Substitutions in a minibinder against a CSD domain-containing protein

The target is a CSD domain-containing protein from Actinomycetota, and the sequence shown may be one domain of it.

Target sequence: MKTSKLKGIVKWFSPENGFGFIESEHGETGDIFVEYSSILMDGFKVLNKGQKVEFELDKDDRGSIAKKVMAIK

Starting minibinder: SSKERVERVIDSTIDEAGRFAKRQGSAEALYIFRRGFNKLDLDELERMSLESVRRKMRRFAEEVYREVRALQ

Here is the predicted structure of the unmutated complex.
Amino acid sequence: MKTSKLKGIVKWFSPENGFGFIESEHGETGDIFVEYSSILMDGFKVLNKGQKVEFELDKDDRGSIAKKVMAIK
Amino acid sequence: SSKERVERVIDSTIDEAGRFAKRQGSAEALYIFRRGFNKLDLDELERMSLESVRRKMRRFAEEVYREVRALQ
Repeated sequence: MKTSKLKGIVKWFSPENGFGFIESEHGETGDIFVEYSSILMDGFKVLNKGQKVEFELDKDDRGSIAKKVMAIK
Repeated sequence: SSKERVERVIDSTIDEAGRFAKRQGSAEALYIFRRGFNKLDLDELERMSLESVRRKMRRFAEEVYREVRALQ
């Protein structure tokens, strides 16, 4: 799929460390890593536990990462 | 409350281990932390006794510290 927008829920996020994990609604195994720099929001980029998000899934040799993460309702 | 104490132990331990791995400045250290986090079952941990949570979280953190230090 050219545009793979996935939905998930923030499982844990540390504003101090600038990263966290997303649980996908699409059955991916393992939690999806998210870094502060991949969050598409104005102002202070913070995600909260339980926050619904939309994101693009990317994969490397060591696991799944989220890109272009955006908070949704 | 007991639930709040469990959550605090979980969150603080993950934060400390993540900070340690991030300060190494390498993708390998961060990947070790990511792998360790993925072994945790947060839903199960929230249902466990405080003592069991402390033991399991300590084990998580010590494994991260050990593996990251082995990169040196």

All structures and binding effects described here are predicted by computation, and none has been measured.

1. Binder Leu30 rests against target Phe19 and Phe33. Is predicted binding tighter, looser or the same with L30Q? Looser, so the starting design remains the template, the best design so far and the basis of the next mutant. The model cannot place this mutant reliably on the target. A polar amide is probably a poorer partner than leucine for these aromatic rings.

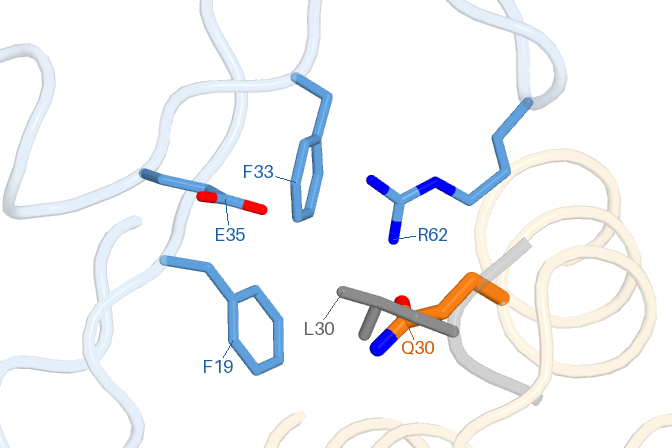
L30Q near target Phe19, Phe33, Glu35 and Arg62, with the old side chain gray, the new one orange and target residues blue. Only one of the repeated predictions is pictured each time, with dashes for its possible hydrogen bonds; some don't hold up in repeat predictions, and the text doesn't count them.

2. Binder Asp15 touches target Trp12 and hydrogen-bonds to Ser14 and Asn17, with a backbone bond to Asn17 as well. Does D15T leave predicted binding increased, decreased or unchanged? Increased, and D15T enters the template. Thr15 keeps only the backbone bond, while binder Asp11 gains a hydrogen bond to target Trp12. That new bond may contribute, as may removing a negative charge near target Glu16.

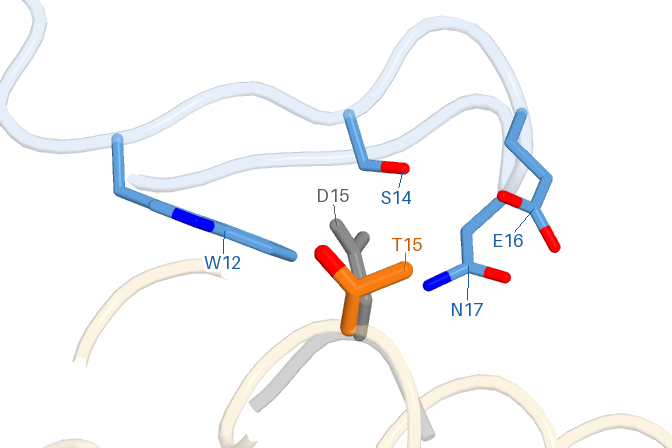
D15T with target Trp12, Ser14, Glu16 and Asn17.

3. Binder Arg34 lies against target Phe21 and Phe33. Is R34E predicted to make a better binder? No, a far worse one, and the template keeps arginine. No dependable bound structure emerges. Arginine's long chain and flat, positive tip suit aromatic faces, whereas the shorter, negative glutamate probably covers them poorly and may be repelled by nearby target Asp60.

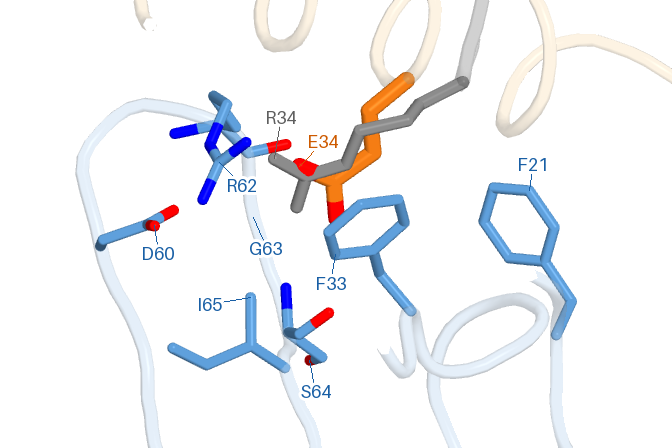
R34E with target residues including Phe21, Phe33, Asp60 and Arg62.

4. Does L30W, replacing the binder leucine that contacts target Phe19 and Phe33, cost anything in predicted binding? Yes, a great deal, so Leu30 stays. How the mutant would sit on the target is uncertain, but the large indole may simply not fit. Taken with the glutamine result, this suggests that the position needs both hydrophobic character and moderate size.

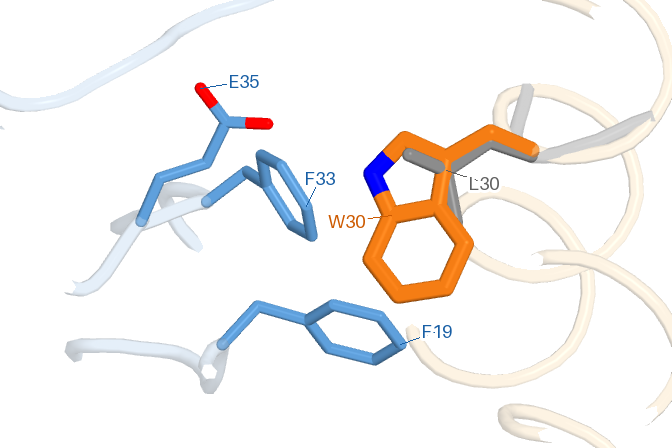
L30W laid onto the template's pose, with target Phe19, Phe33 and Glu35.

5. R34Q puts a neutral amide where the binder's arginine meets target Phe21 and Phe33. Is the modelled binding tighter, looser or the same? Looser, and the template is unchanged. Gln34 keeps Phe21 and hydrogen-bonds to the backbone of target Asp31 and Ser64, but leaves Phe33. Elsewhere, binder Thr15 and Lys22 lose their hydrogen bonds to target Asn17, and binder Arg19 loses its salt bridge to target Glu16. The gains, which include a salt bridge from binder Lys22 to target Glu35, apparently do not make up the difference.

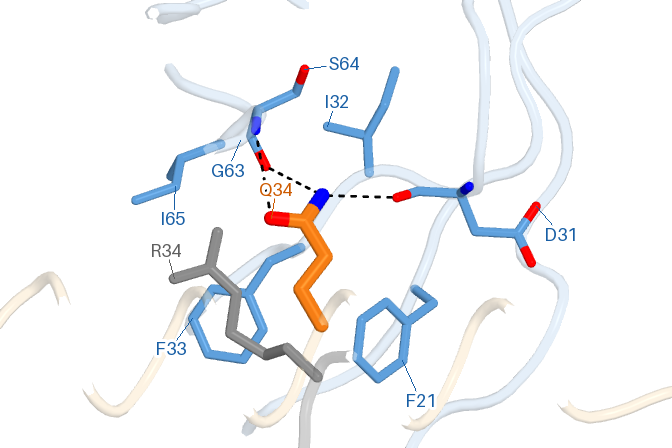
R34Q with target residues including Phe21, Asp31, Phe33 and Ser64.

6. Binder Arg19 forms a salt bridge with target Glu16. With R19E, is computed binding increased, decreased or unchanged? Greatly decreased, so Arg19 is retained. The mutant has no trustworthy docked arrangement. The likely cause is that reversing the charge turns an attraction to Glu16 into a repulsion.

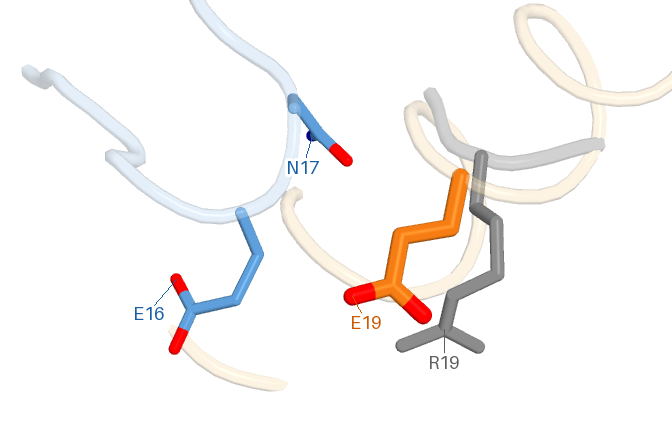
R19E with target Glu16 and Asn17.

7. R34Y offers target Phe21 and Phe33 an aromatic ring in place of the binder arginine that covers them. Is the result expected to be a better binder? No, a much worse one, and it is set aside. Its contacts cannot be assigned with confidence. A rigid ring may be unable to follow the path of a flexible arginine, and it also lacks the positive charge. An aromatic surface does not necessarily favor an aromatic partner.

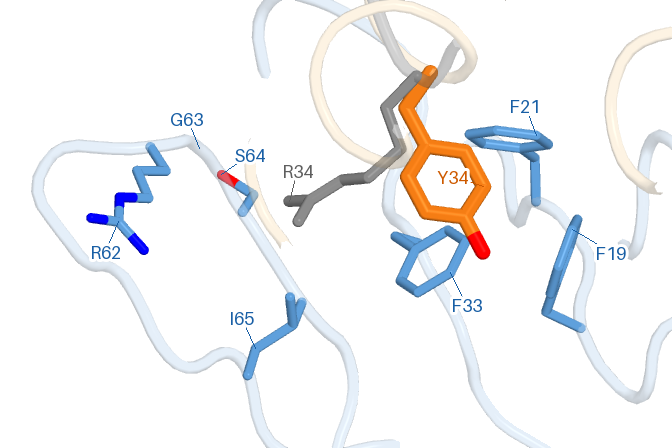
R34Y laid onto the template's pose, with target residues including Phe19, Phe21, Phe33 and Arg62.

8. Binder Ile14 leans on target Trp12. Does I14L carry any cost in predicted binding? No, it gains binding, and I14L joins D15T in the template. Leu14 touches the same tryptophan, so the contacts alone do not explain the gain. Leucine generally favors a helix more than isoleucine does, and its different branching may fit the indole better.

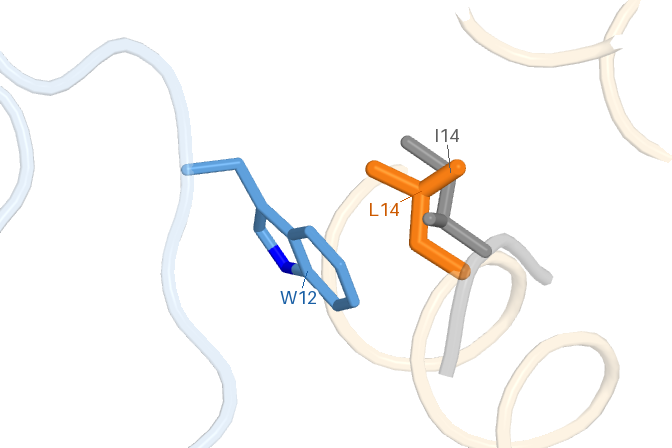
I14L with target Trp12.

9. Binder Lys56, in helix 4, makes no lasting contact with the target. Does K56E give tighter, looser or the same predicted binding? About the same, and the template keeps lysine. Glu56 has no steady partner on the target either, which probably explains why a charge reversal matters so little here.

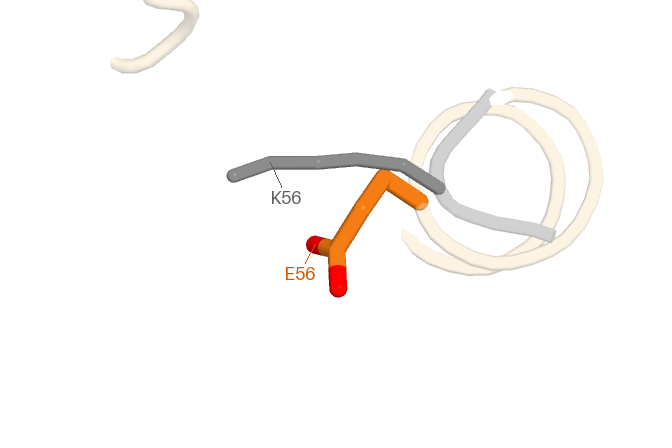
K56E, with no target residue close enough to be drawn.

10. Binder Phe37 sits among target Trp12, Phe21 and Asp31. Is binding expected to increase, decrease or stay unchanged with F37L? It is predicted to decrease sharply, so Phe37 remains. The model settles on no reliable complex. Leucine is hydrophobic too, which suggests that the reach and flat shape of the phenyl ring matter in this spot.

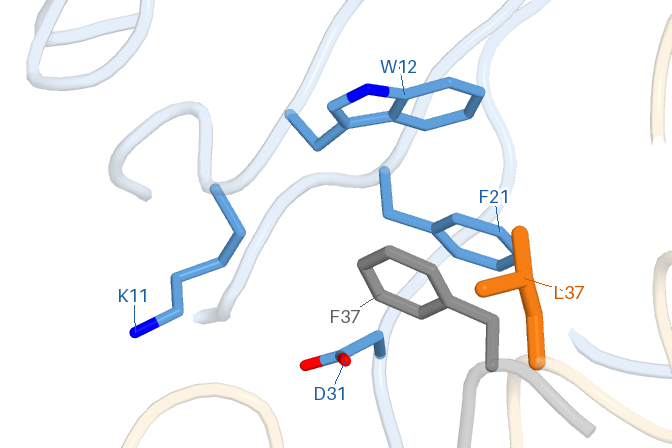
F37L with target Lys11, Trp12, Phe21 and Asp31.

11. Binder Arg19 and Glu28 form salt bridges with target Glu16 and Arg62, respectively. Binder Arg34 now touches target Phe21, Phe33 and Arg62 and pairs with Asp60, while binder Phe37 meets target Trp12, Phe21 and Asp31. Does R19T/E28A/R34E/F37W make a better binder in the prediction? No, a far worse one, and none of it is kept. The bound arrangement is unresolved. R34E was very damaging alone and could be enough here, so the other substitutions cannot be judged individually.

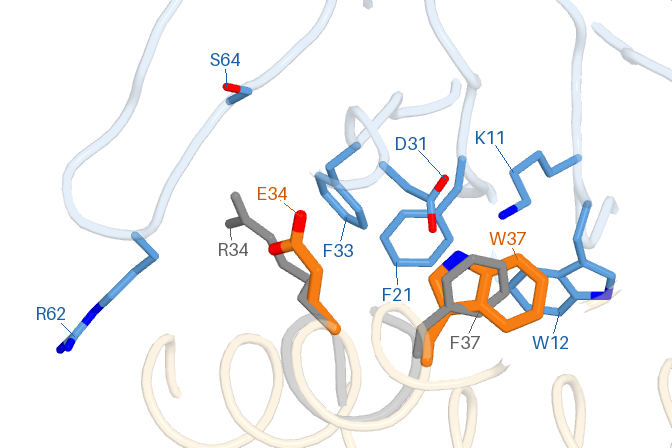
R34E and F37W laid onto the template's pose, with target residues including Trp12, Phe21, Asp31 and Phe33.

12. Binder Tyr31 lies against target Arg62, while binder Ala21, Ala27 and Glu62 have no consistent target contact. Does A21V/A27P/Y31G/E62D cost any predicted binding? No, it gains binding, and all four substitutions enter the template. Pro27 makes a backbone hydrogen bond to target Arg62, which Gly31 only grazes. Val21 brushes target Phe19, and binder Asp62 still has no steady contact. Binder Lys22 shifts its packing from target Phe19 to Asn17. Proline may steady the start of helix 2 and position the new bond, but no single substitution can be credited.

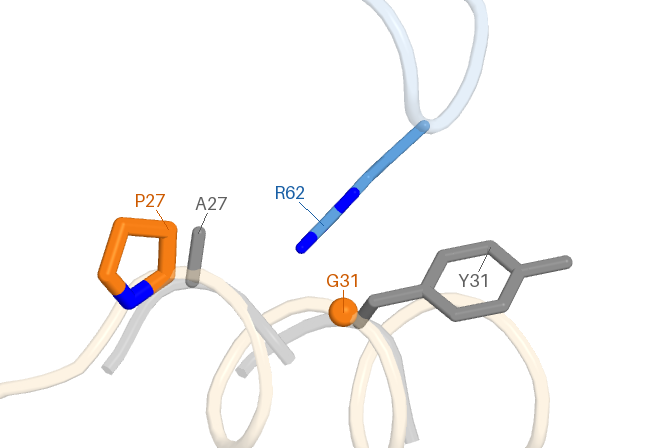
Y31G and A27P with target Arg62.

13. Binder Lys22 touches target Asn17 and hydrogen-bonds to its backbone, and binder Leu42 contacts target Lys11. Between them, binder Arg34 and Phe37 cover target Trp12, Phe21 and Phe33, with the arginine also bridging to Asp60. Is predicted binding tighter, looser or the same with K22E/R34K/F37I/L42K? Far looser, and the template stands. No convincing placement on the target is found. Disturbing positions 34 and 37 together is a plausible cause, given their sensitivity in single mutants, though the charge changes at 22 and 42 may contribute.

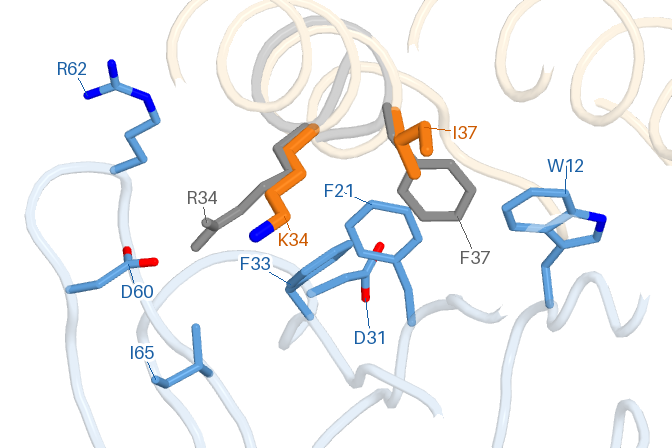
R34K and F37I laid onto the template's pose, with target residues including Trp12, Phe21, Phe33 and Asp60.

14. F37N places a small amide where the binder's phenyl ring meets target Trp12, Phe21 and Asp31. Is modelled binding increased, decreased or unchanged? Decreased, so the template keeps Phe37. Asn37 still touches target Phe21 and hydrogen-bonds to Lys11, Trp12 and Asp31. Among other shifts, binder Leu40 gains a backbone bond to target Lys11, but binder Asp11 loses its bond to target Trp12 and binder Leu30 leaves target Phe19. Polar bonds seem to replace the ring's packing only in part. They may explain why the drop is milder than with leucine, although the templates differ.

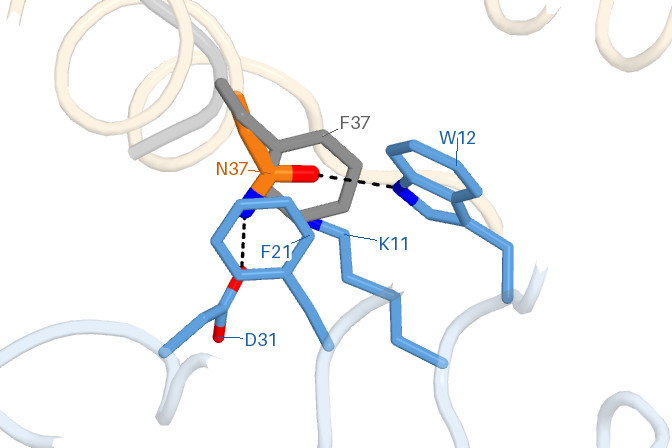
F37N with target Lys11, Trp12, Phe21 and Asp31.

15. In the current template, binder Arg34 contacts target Phe21, Phe33 and Arg62 and forms a salt bridge with Asp60. Is R34Q predicted to make a better binder in this setting? No, a far worse one, and arginine stays. Gln34 again touches target Phe21 and bonds to the backbone of Asp31 and Ser64, giving up the arginine's other partners. The penalty may be larger than in mutant 5 because there are now contacts with target Asp60 and Arg62 to lose.

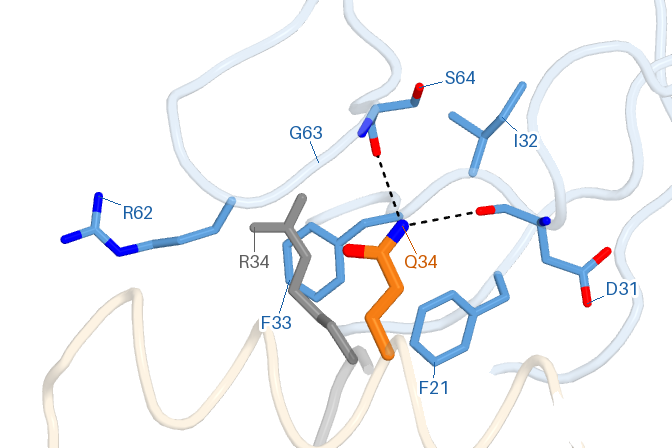
R34Q with target residues including Phe21, Asp31, Phe33, Arg62 and Ser64.

16. Binder Leu14 rests on target Trp12, and binder Leu42 on target Lys11. Binder Asp43 lies near the like charge of target Glu23, and binder Glu46 pairs with target Lys49. Does L14G/L42A/D43E/E46I cost anything in computed binding? Yes, much is lost, and the template is retained. Gly14 only skims target Trp12 and Asn17, and Ala42 scarcely reaches Lys11. Glu43 remains near Glu23, Ile46 lacks the salt bridge, and binder Phe37 loses touch with target Asp31. New contacts from binder Glu7 and Leu40 to target Lys49 and Lys11 apparently cannot compensate. Reduced packing, the missing charge pair and a flexible glycine within helix 1 may all play a part.

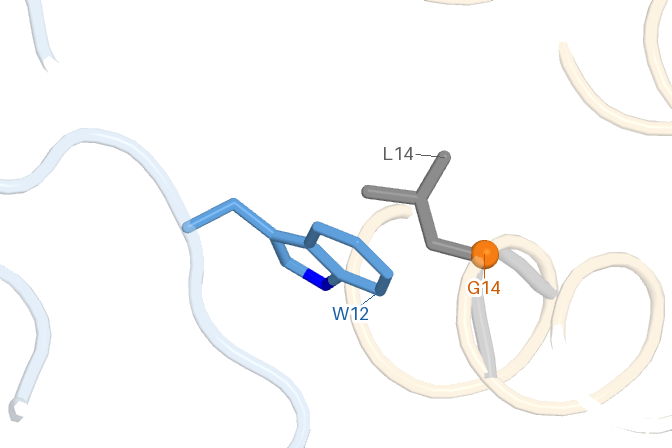
L14G with target Trp12.

The best design overall is mutant 12, which carries I14L/D15T/A21V/A27P/Y31G/E62D. It is predicted to bind far better than the starting design, and its interface is modelled with confidence.

Final sequence: SSKERVERVIDSTLTEAGRFVKRQGSPEALGIFRRGFNKLDLDELERMSLESVRRKMRRFADEVYREVRALQ

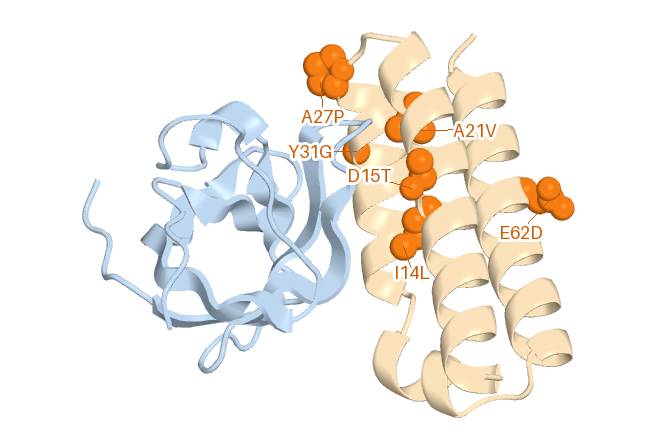
The whole final complex, with the target pale blue, the binder pale orange and side chains that differ from the start as orange spheres.

The predictions favor a binder that covers the target's aromatic patch of Trp12, Phe19, Phe21 and Phe33 with closely fitting side chains. Binder helix 2 does most of this, with a medium-sized hydrophobic leucine at 30, a phenyl ring at 37 and an arginine at 34 that combines aromatic packing with a salt bridge to target Asp60. The binder's own Phe33 also lies on the patch, though no mutant tests it. In helix 1, leucine is preferred to isoleucine at 14, and threonine to aspartate at 15.

Around this core, the predictions favor complementary charges, most clearly binder Arg19 opposite target Glu16. Binder Glu28 pairs with target Arg62, and binder Glu7 and Glu46 with target Lys49, but their separate contributions are unknown. Binder Val21, Pro27, Gly31 and Asp62 are supported only as a group. In the binder, the predictions argue against a negative charge at 19 or 34, a polar or oversized residue at 30, and replacing Arg34 or Phe37, even when the replacement makes new hydrogen bonds.